# Fitting a nanobody to a DUF664 protein

A loop tryptophan is the landmark of this site on a DUF664 domain-containing protein from Bacillales, a surface formed by both helices and loops.

Target sequence: MHYQVKNNGDYTEKIGELVSMLDITRDGTLKDLEGLSVEDLDYLTDESANSIGMLLAHMAAIEFVHQLITFENRDFSEEEWKVWGAAIDMGEKGRSEIKGFPLSYYLQKLKEVREYTLSQLKMKTDEWLYTEGLWPNGVKVNHYYFWYHVMEDELGHRGQIRLIKKQLRSKSEI

Starting nanobody: DVQLVESGGGLVQPGGSLRLSCAASESISKFFMLAWYRQGPGEQRELVAVIMGSVLTQYADSVKGRFTISRDNAKNMVYLLMSNLRPEDTAVYYCNRGGREPWGQGTQVTVSS

The predicted pose of the binder on its target:
């Protein structure tokens, strides 16, 4: 595990540092997931809660939509929405559709989405990070902010995962 | 094609408040980016506020601190809470998904004493 933000690949300087931060964040998430069973991943603290599995699928879906926005300047297609919608919305649809999967299922989704992210970032320059979105609506947000937000979302949900894990330990002690 | 229908406009005095509503004909959950625009007399349509996902918001400088955009995916609604209204806010307000056709009829907001 690395505790240094630095360019460790074939990236331009700022992009390489972004990738390093994304990697460091992911390593912490993966450590928190070690040993979780299907039952742990499906656990709901109450009827309105999100499970750990739902949060993992959500992180993958959030990264995916940011690929669409920053690499392709578009939103979900109908077909993409059928695949990712439950993970984006979570809630009752997420609770009904995102259950019964082993940890490896979620890790594979996270890996596949990240591999595409990295493949695209290798083709970008630091200037691309500061490019404002070119949406027809005139939104003034740059690509750097969007990718910071992907990391921010994962960090927030990692905190939620830790709280659920604490609850699981309390339940199993009884 | 999704239909977005605006409502909640009206005549209000300076300093007053209004909440605009936008009802969608289909689930808005699949639209990551939703926005409010406005068009004053003889002016071009301008972006007022945008919400991306559930929490990422951005506002025109002229409305920052006074307007709040929100969405309720369960009710298929987008809202614009407007406070401390000024005569310059007088316009037809439109809800849209990223500046794309078709546009609705909009809802008129008139701020005058």
């Amino acid at each position: 595990m690395h505790y240094q933000v630095k360019n460790n690949g074939d990236y331009t300087e700022k992009i390489g540092e972004l990738v390093s931060m994304l990697d460091i964040t992911r390593d912490g998430t993966l450590k928190d997931l070690e040993g979780l069973s299907v039952e742990d991943l499906d656990y709901l603290t109450d009827e309105s809660a999100n499970s750990i599995g739902m949060l993992l699928a959500h992180m993958a879906a959030i990264e995916f939509v940011h690929q669409l926005i920053t690499f392709e300047n578009r939103d979900f297609s109908e077909e993409e929405w059928k695949v990712w919608g439950a993970a984006i919305d979570m809630g009752e649809k997420g609770r009904s559709e995102i259950k019964g999967f082993p940890l490896s299922y979620y890790l594979q989704k996270l890996k596949e989405v990240r591999e595409y992210t990295l493949s695209q970032l290798k083709m970008k320059t630091d200037e691309w990070l500061y490019t404002e979105g070119l949406w027809p609506n005139g939104v003034k947000v740059n690509h750097y902010y969007f990718w910071y937000h992907v990391m921010e979302d994962e960090l927030g949900h990692r905190g939620q995962i830790r709280l659920i894990k604490k609850q699981l330990r309390s339940k199993s002690e009884i | 094609d999704v239909q977005l229908v605006e409502s909640g406009g009206g005549l209000v005095q300076p300093g007053g408040s209004l909440r605009l509503s936008c009802a969608a004909s289909e689930s808005i959950s699949k639209f990551f980016m939703l926005a409010w625009y406005r068009q004053g007399p003889g002016e071009q349509r301008e972006l007022v506020a945008v919400i991306m996902g559930s929490v990422l918001t951005q506002y025109a400088d002229s409305v920052k601190g006074r307007f709040t955009i929100s969405r309720d995916n369960a009710k298929n609604m987008v809202y614009l809470l407007m406070s401390n209204l000024r005569p310059e806010d007088t316009a037809v307000y439109y809800c849209n998904r990223g500046g794309r056709e078709p546009w609705g009829q909009g809802t008129q907001v008139t701020v005058s004493s």

The structures, and every verdict that binding rises, falls or holds, come from computation rather than measurement. Numbering runs sequentially along each chain, not by an antibody scheme. All mutations are in the binder, and each variant is built from and compared with the incumbent, the best design so far.

## Q58I

Q: Q58 lies in CDR2 of the starting design, which has no reliable placement on the target. Say whether Q58I raises predicted binding.

A: It does, greatly, and this variant becomes the incumbent. I58 rests against target V139, V141 and F146, a nonpolar patch that probably suits a hydrocarbon better than a polar amide.

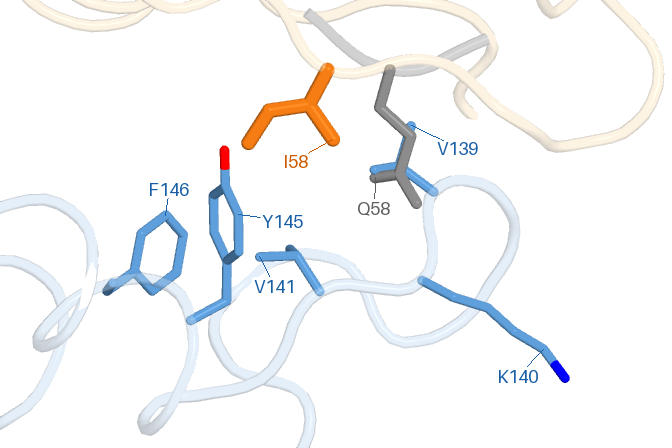
Q58I is shown with the old side chain gray, the new one orange, and target residues including V139, V141 and F146 blue. Throughout, dashed lines are the polar contacts of just the one model drawn; a bond that most other predictions lack is treated as absent in the text.

## F32L

Q: In CDR1, F32 contacts target I62, V65, H66, I69, F76 and I88, and its backbone hydrogen-bonds to D75. Does F32L reduce predicted affinity?

A: Yes, sharply, and the incumbent stays. No dependable pose remains, suggesting that leucine cannot fill the space the ring occupies.

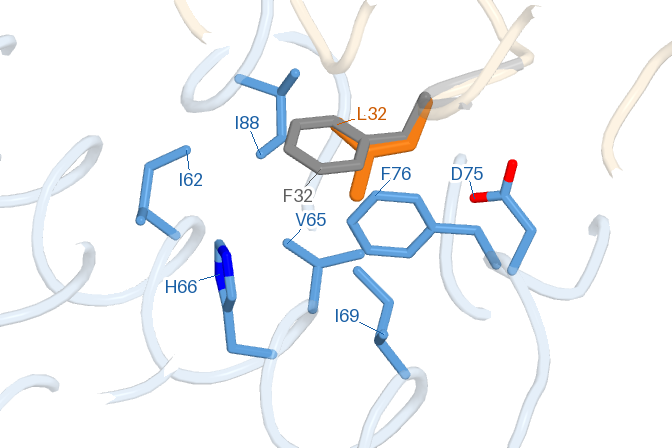
F32L is overlaid on the earlier pose, among target I62, V65, I69 and F76.

## K30R

Q: K30 in CDR1 forms a salt bridge with target E78 and leans on W81. Is K30R a predicted upgrade?

A: No, more of a sidegrade, and it is not adopted here. R30 contacts target E78 and W81 and hydrogen-bonds to the F76 backbone, apparently trading one polar interaction for another.

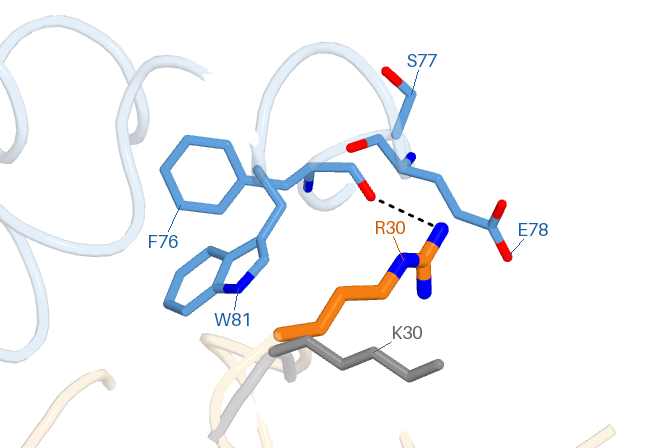
K30R appears beside target F76, E78 and W81.

## F31Q + F32S + I58Y

Q: F31 in CDR1 grazes target D75, F32 fills the pocket around target I69, and I58 covers the target's V139 patch. Would F31Q + F32S + I58Y be preferred over the incumbent?

A: No, the incumbent is predicted to bind far better. The variant cannot be placed reliably. Losing the F32 ring is a plausible cause, though these mutations cannot be separated.

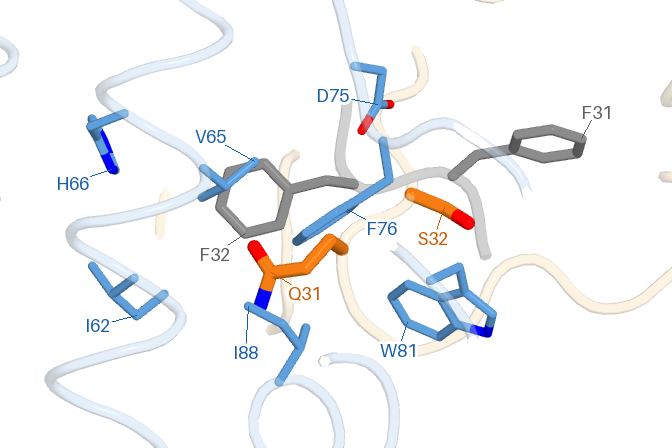
F32S and F31Q are overlaid on the earlier pose, near target V65, D75 and F76.

## F32M

Q: F32 nestles among target residues including V65, I69 and F76. Does F32M cost us anything in binding?

A: Yes, much predicted binding is lost, along with any convincing pose. Methionine is nonpolar and flexible, so the pocket seems to need an aromatic ring's shape as well as its hydrophobicity.

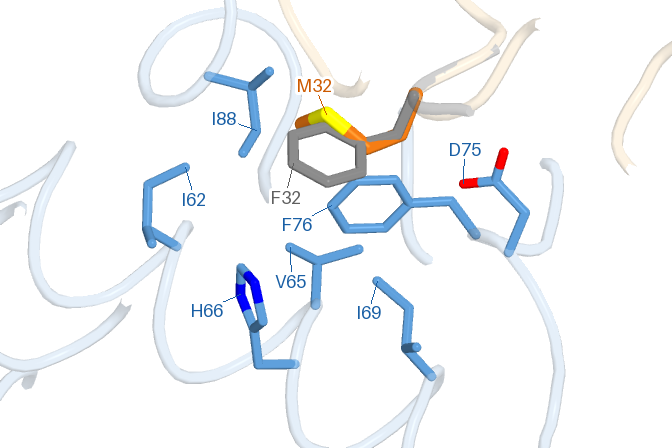
F32M is overlaid on the earlier pose, with target V65, H66, I69 and F76.

## K30R + V50L + V55D

Q: K30 meets target E78 and W81. In CDR2, V50 touches the target's loop tryptophan, W135, while V55 has no consistent partner. Say whether K30R + V50L + V55D raises predicted binding.

A: It does, and all three mutations enter the incumbent. R30 repeats its earlier contacts, L50 touches target W135, and D55 remains unengaged. Elsewhere, binder L47 gains a backbone-to-backbone hydrogen bond with target V139, binder A60 meets that same valine, and binder R100 hydrogen-bonds to the target's N73 backbone. K30R alone is neutral, which points toward the other mutations without singling one out.

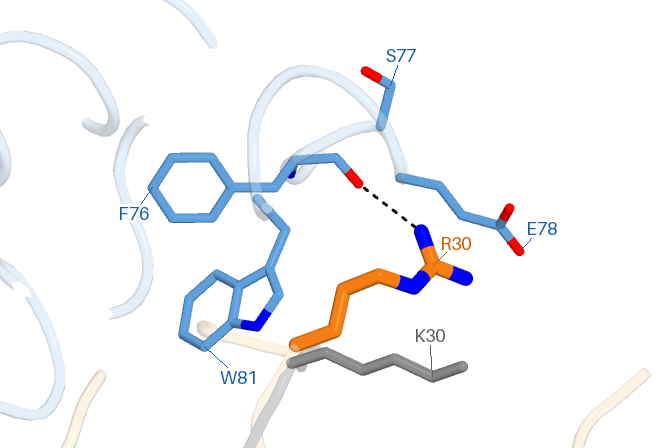
K30R is drawn with target F76, S77, E78 and W81.

## L50V

Q: L50 lies against target W135. Does the reversion L50V reduce the binder's modelled affinity?

A: Yes, by a wide margin, so L50 stays. Valine still reaches W135 and binder S54 gains a hydrogen bond to target H149, but binder R30 and L47 lose theirs to target F76 and V139. Leucine matters in this background, perhaps because its extra length seats the binder better against the loop.

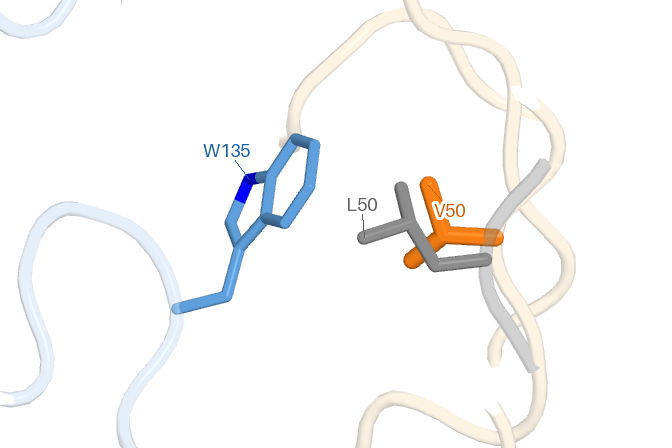
L50V is shown next to target W135.

## F32L, with R30, L50 and D55 present

Q: F32 now touches target I62, V65, H66, I69 and F76, with its backbone bonded to D75. Is F32L an upgrade here?

A: No, it is a large predicted downgrade. L32 keeps the backbone bond and contacts target V65, L68, I69, D75 and F76, but not I62 or H66. Binder M52 picks up target I69, while binder L47 loses its bond to target V139 and binder A60 leaves G138 and V139. A poorer fit in the pocket may shift the whole interface.

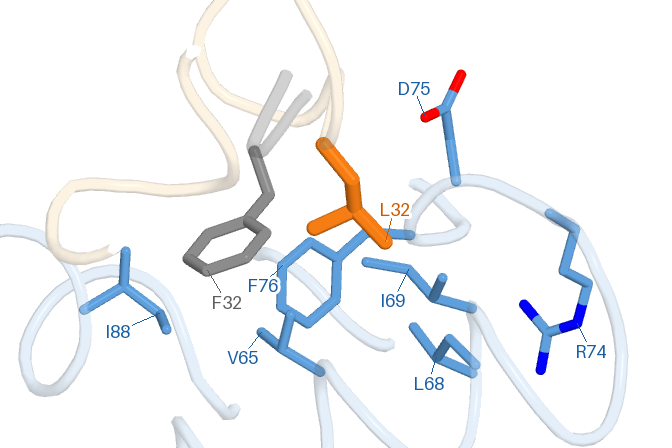
F32L appears among target V65, L68, I69, D75 and F76.

## G53T

Q: G53 in CDR2 makes no lasting contact. Would the G53T variant be preferred for engaging the target?

A: No, the incumbent is expected to bind much better. T53 only brushes target I62, V65 and I88. Binder S27, S29 and F32 gain contacts with target W81, D89 and F146, respectively, while binder F32, M33 and L47 lose target I62, I69 and W135. The added side chain may crowd the pocket's edge or distort a turn that needs glycine.

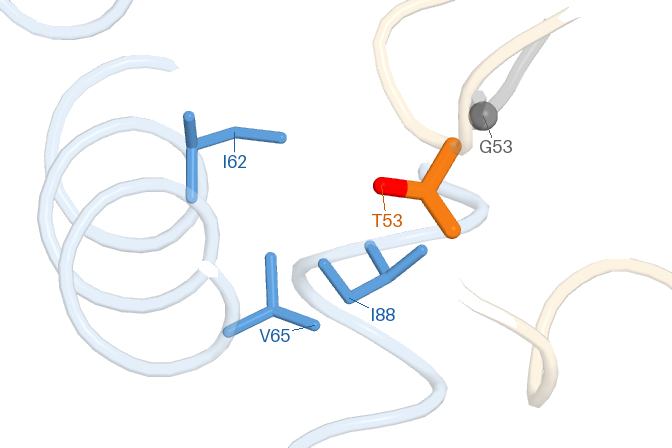
G53T is drawn near target I62, V65 and I88.

## F31M + F32L + T57I

Q: F31 skims target D75, F32 occupies its pocket, and T57 in CDR2 has no regular partner. Does F31M + F32L + T57I cost us anything?

A: Yes, computed binding falls steeply, and no trustworthy pose emerges. F32L alone is damaging enough to account for this, so the other mutations cannot be judged.

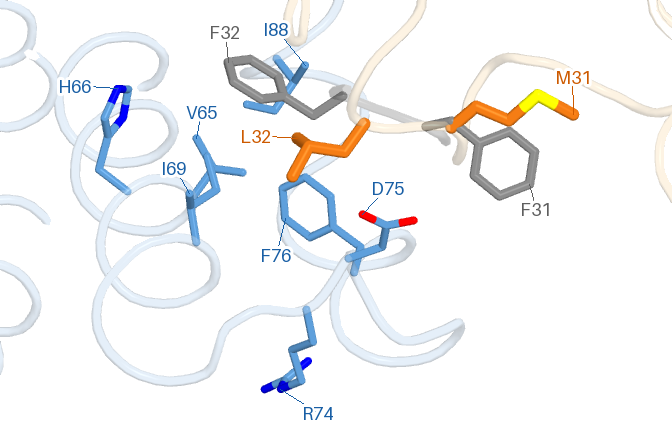
F32L and F31M appear with target I69, D75 and F76.

## S29A

Q: S29 in CDR1 makes only glancing contact with target W81. Say whether S29A raises binding.

A: It doesn't; predicted binding is about flat, and serine stays. A29 settles against target W81, but so small a nonpolar contact probably adds little.

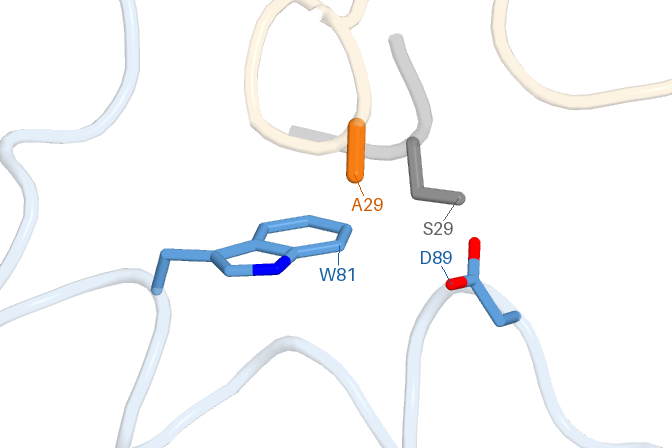
S29A is shown beside target W81 and D89.

## M52I

Q: M52 in CDR2 presses against target F146. Does M52I reduce predicted affinity?

A: Yes, severely, so methionine is retained. I52 still meets F146, but binder A60 loses target V139 and binder R100 loses its bond to target N73. The local contact does not explain the drop; branching near the backbone may disturb CDR2.

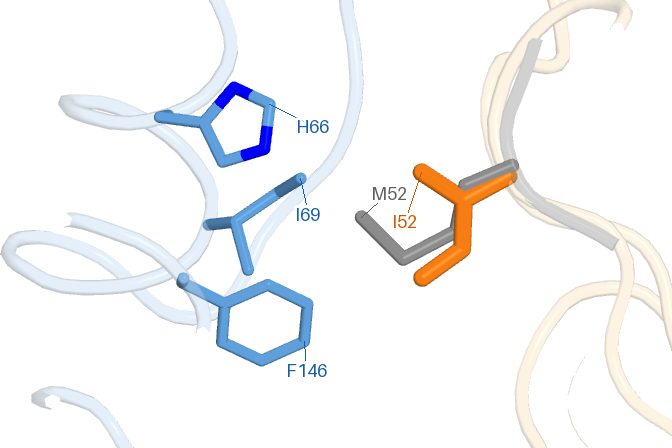
M52I is drawn with target H66, I69 and F146.

## F32N

Q: F32 sits in the largely nonpolar pocket around target V65, I69 and F76. Is F32N an upgrade?

A: No, it is a major computed downgrade, with no credible pose. A small polar amide is probably a poor match for these walls.

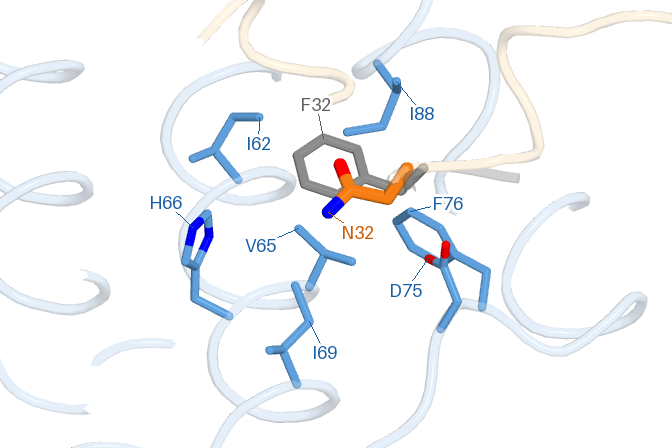
F32N appears among target I62, V65, I69 and F76.

## F32L + L50V + I58E

Q: F32 fills its pocket, L50 touches target W135, and I58 now contacts target V139, V141 and Y145. Would F32L + L50V + I58E be preferred over the incumbent?

A: No, the incumbent's predicted binding is far stronger. The variant's placement is uncertain. F32L and L50V each hurt alone, so any penalty for putting a charge on the nonpolar patch stays hidden.

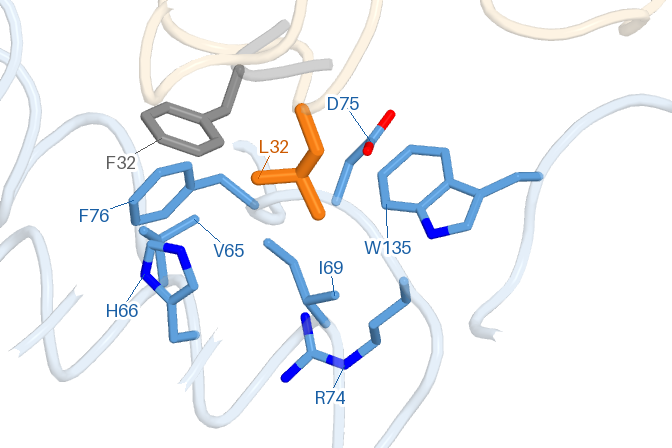
F32L is shown with target V65, I69, F76 and W135.

## I58M

Q: I58 rests on target V139, V141 and Y145. Does I58M cost us anything in binding?

A: No, it gains predicted binding and becomes the incumbent. M58 keeps the same partners. Binder R45 gains packing and a backbone hydrogen bond with target W135, and binder E46 meets target G138. Binder R30 loses its bond to target F76, and binder A60 leaves target V139. Methionine's flexibility may let the framework settle better against the loop.

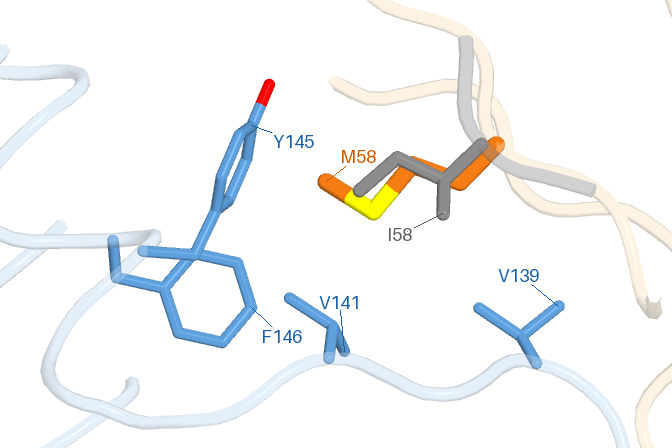
I58M is drawn beside target V139, V141, Y145 and F146.

## Q58M + K30R + V50L + V55D

The best design overall carries these mutations. It has a confidently modelled interface and is predicted to bind far better than the start.

Final sequence: DVQLVESGGGLVQPGGSLRLSCAASESISRFFMLAWYRQGPGEQRELVALIMGSDLTMYADSVKGRFTISRDNAKNMVYLLMSNLRPEDTAVYYCNRGGREPWGQGTQVTVSS

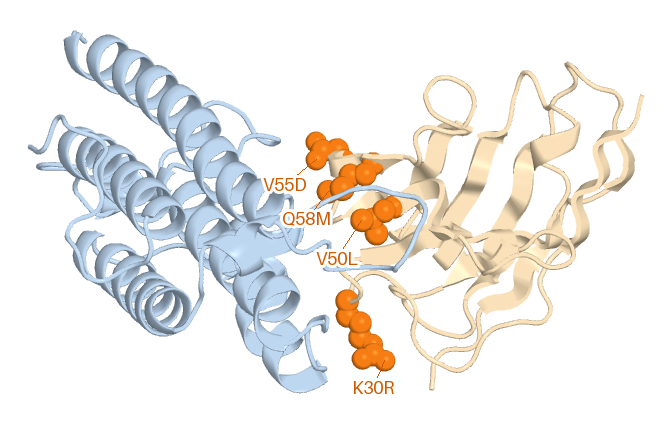
The final complex shows the target in pale blue and the binder in pale orange, with side chains that differ from the start as orange spheres.

## What this target wants

The predictions favor phenylalanine at binder position 32, filling the pocket of target I62, V65, H66, I69, F76 and I88. At position 58 they favor a nonpolar side chain against target V139, V141 and Y145, with methionine ahead of isoleucine and both well ahead of glutamine.

The framework also carries the interface. Binder Y37, R45, L47 and W103 surround target W135, and the L47 backbone pairs with target N137 and V139. Leucine is favored at binder position 50, perhaps indirectly, since it is not among the final direct contacts. Methionine at 52, against target F146, and glycine at 53 are favored too. Binder position 30 accepts lysine or arginine beside target E78, and position 29 accepts serine or alanine.

The predictions argue against leucine, methionine or asparagine at 32, valine at 50, isoleucine at 52 and threonine at 53. Even a conservative mutation that keeps its local partner can lose contacts elsewhere, so the whole interface is worth checking.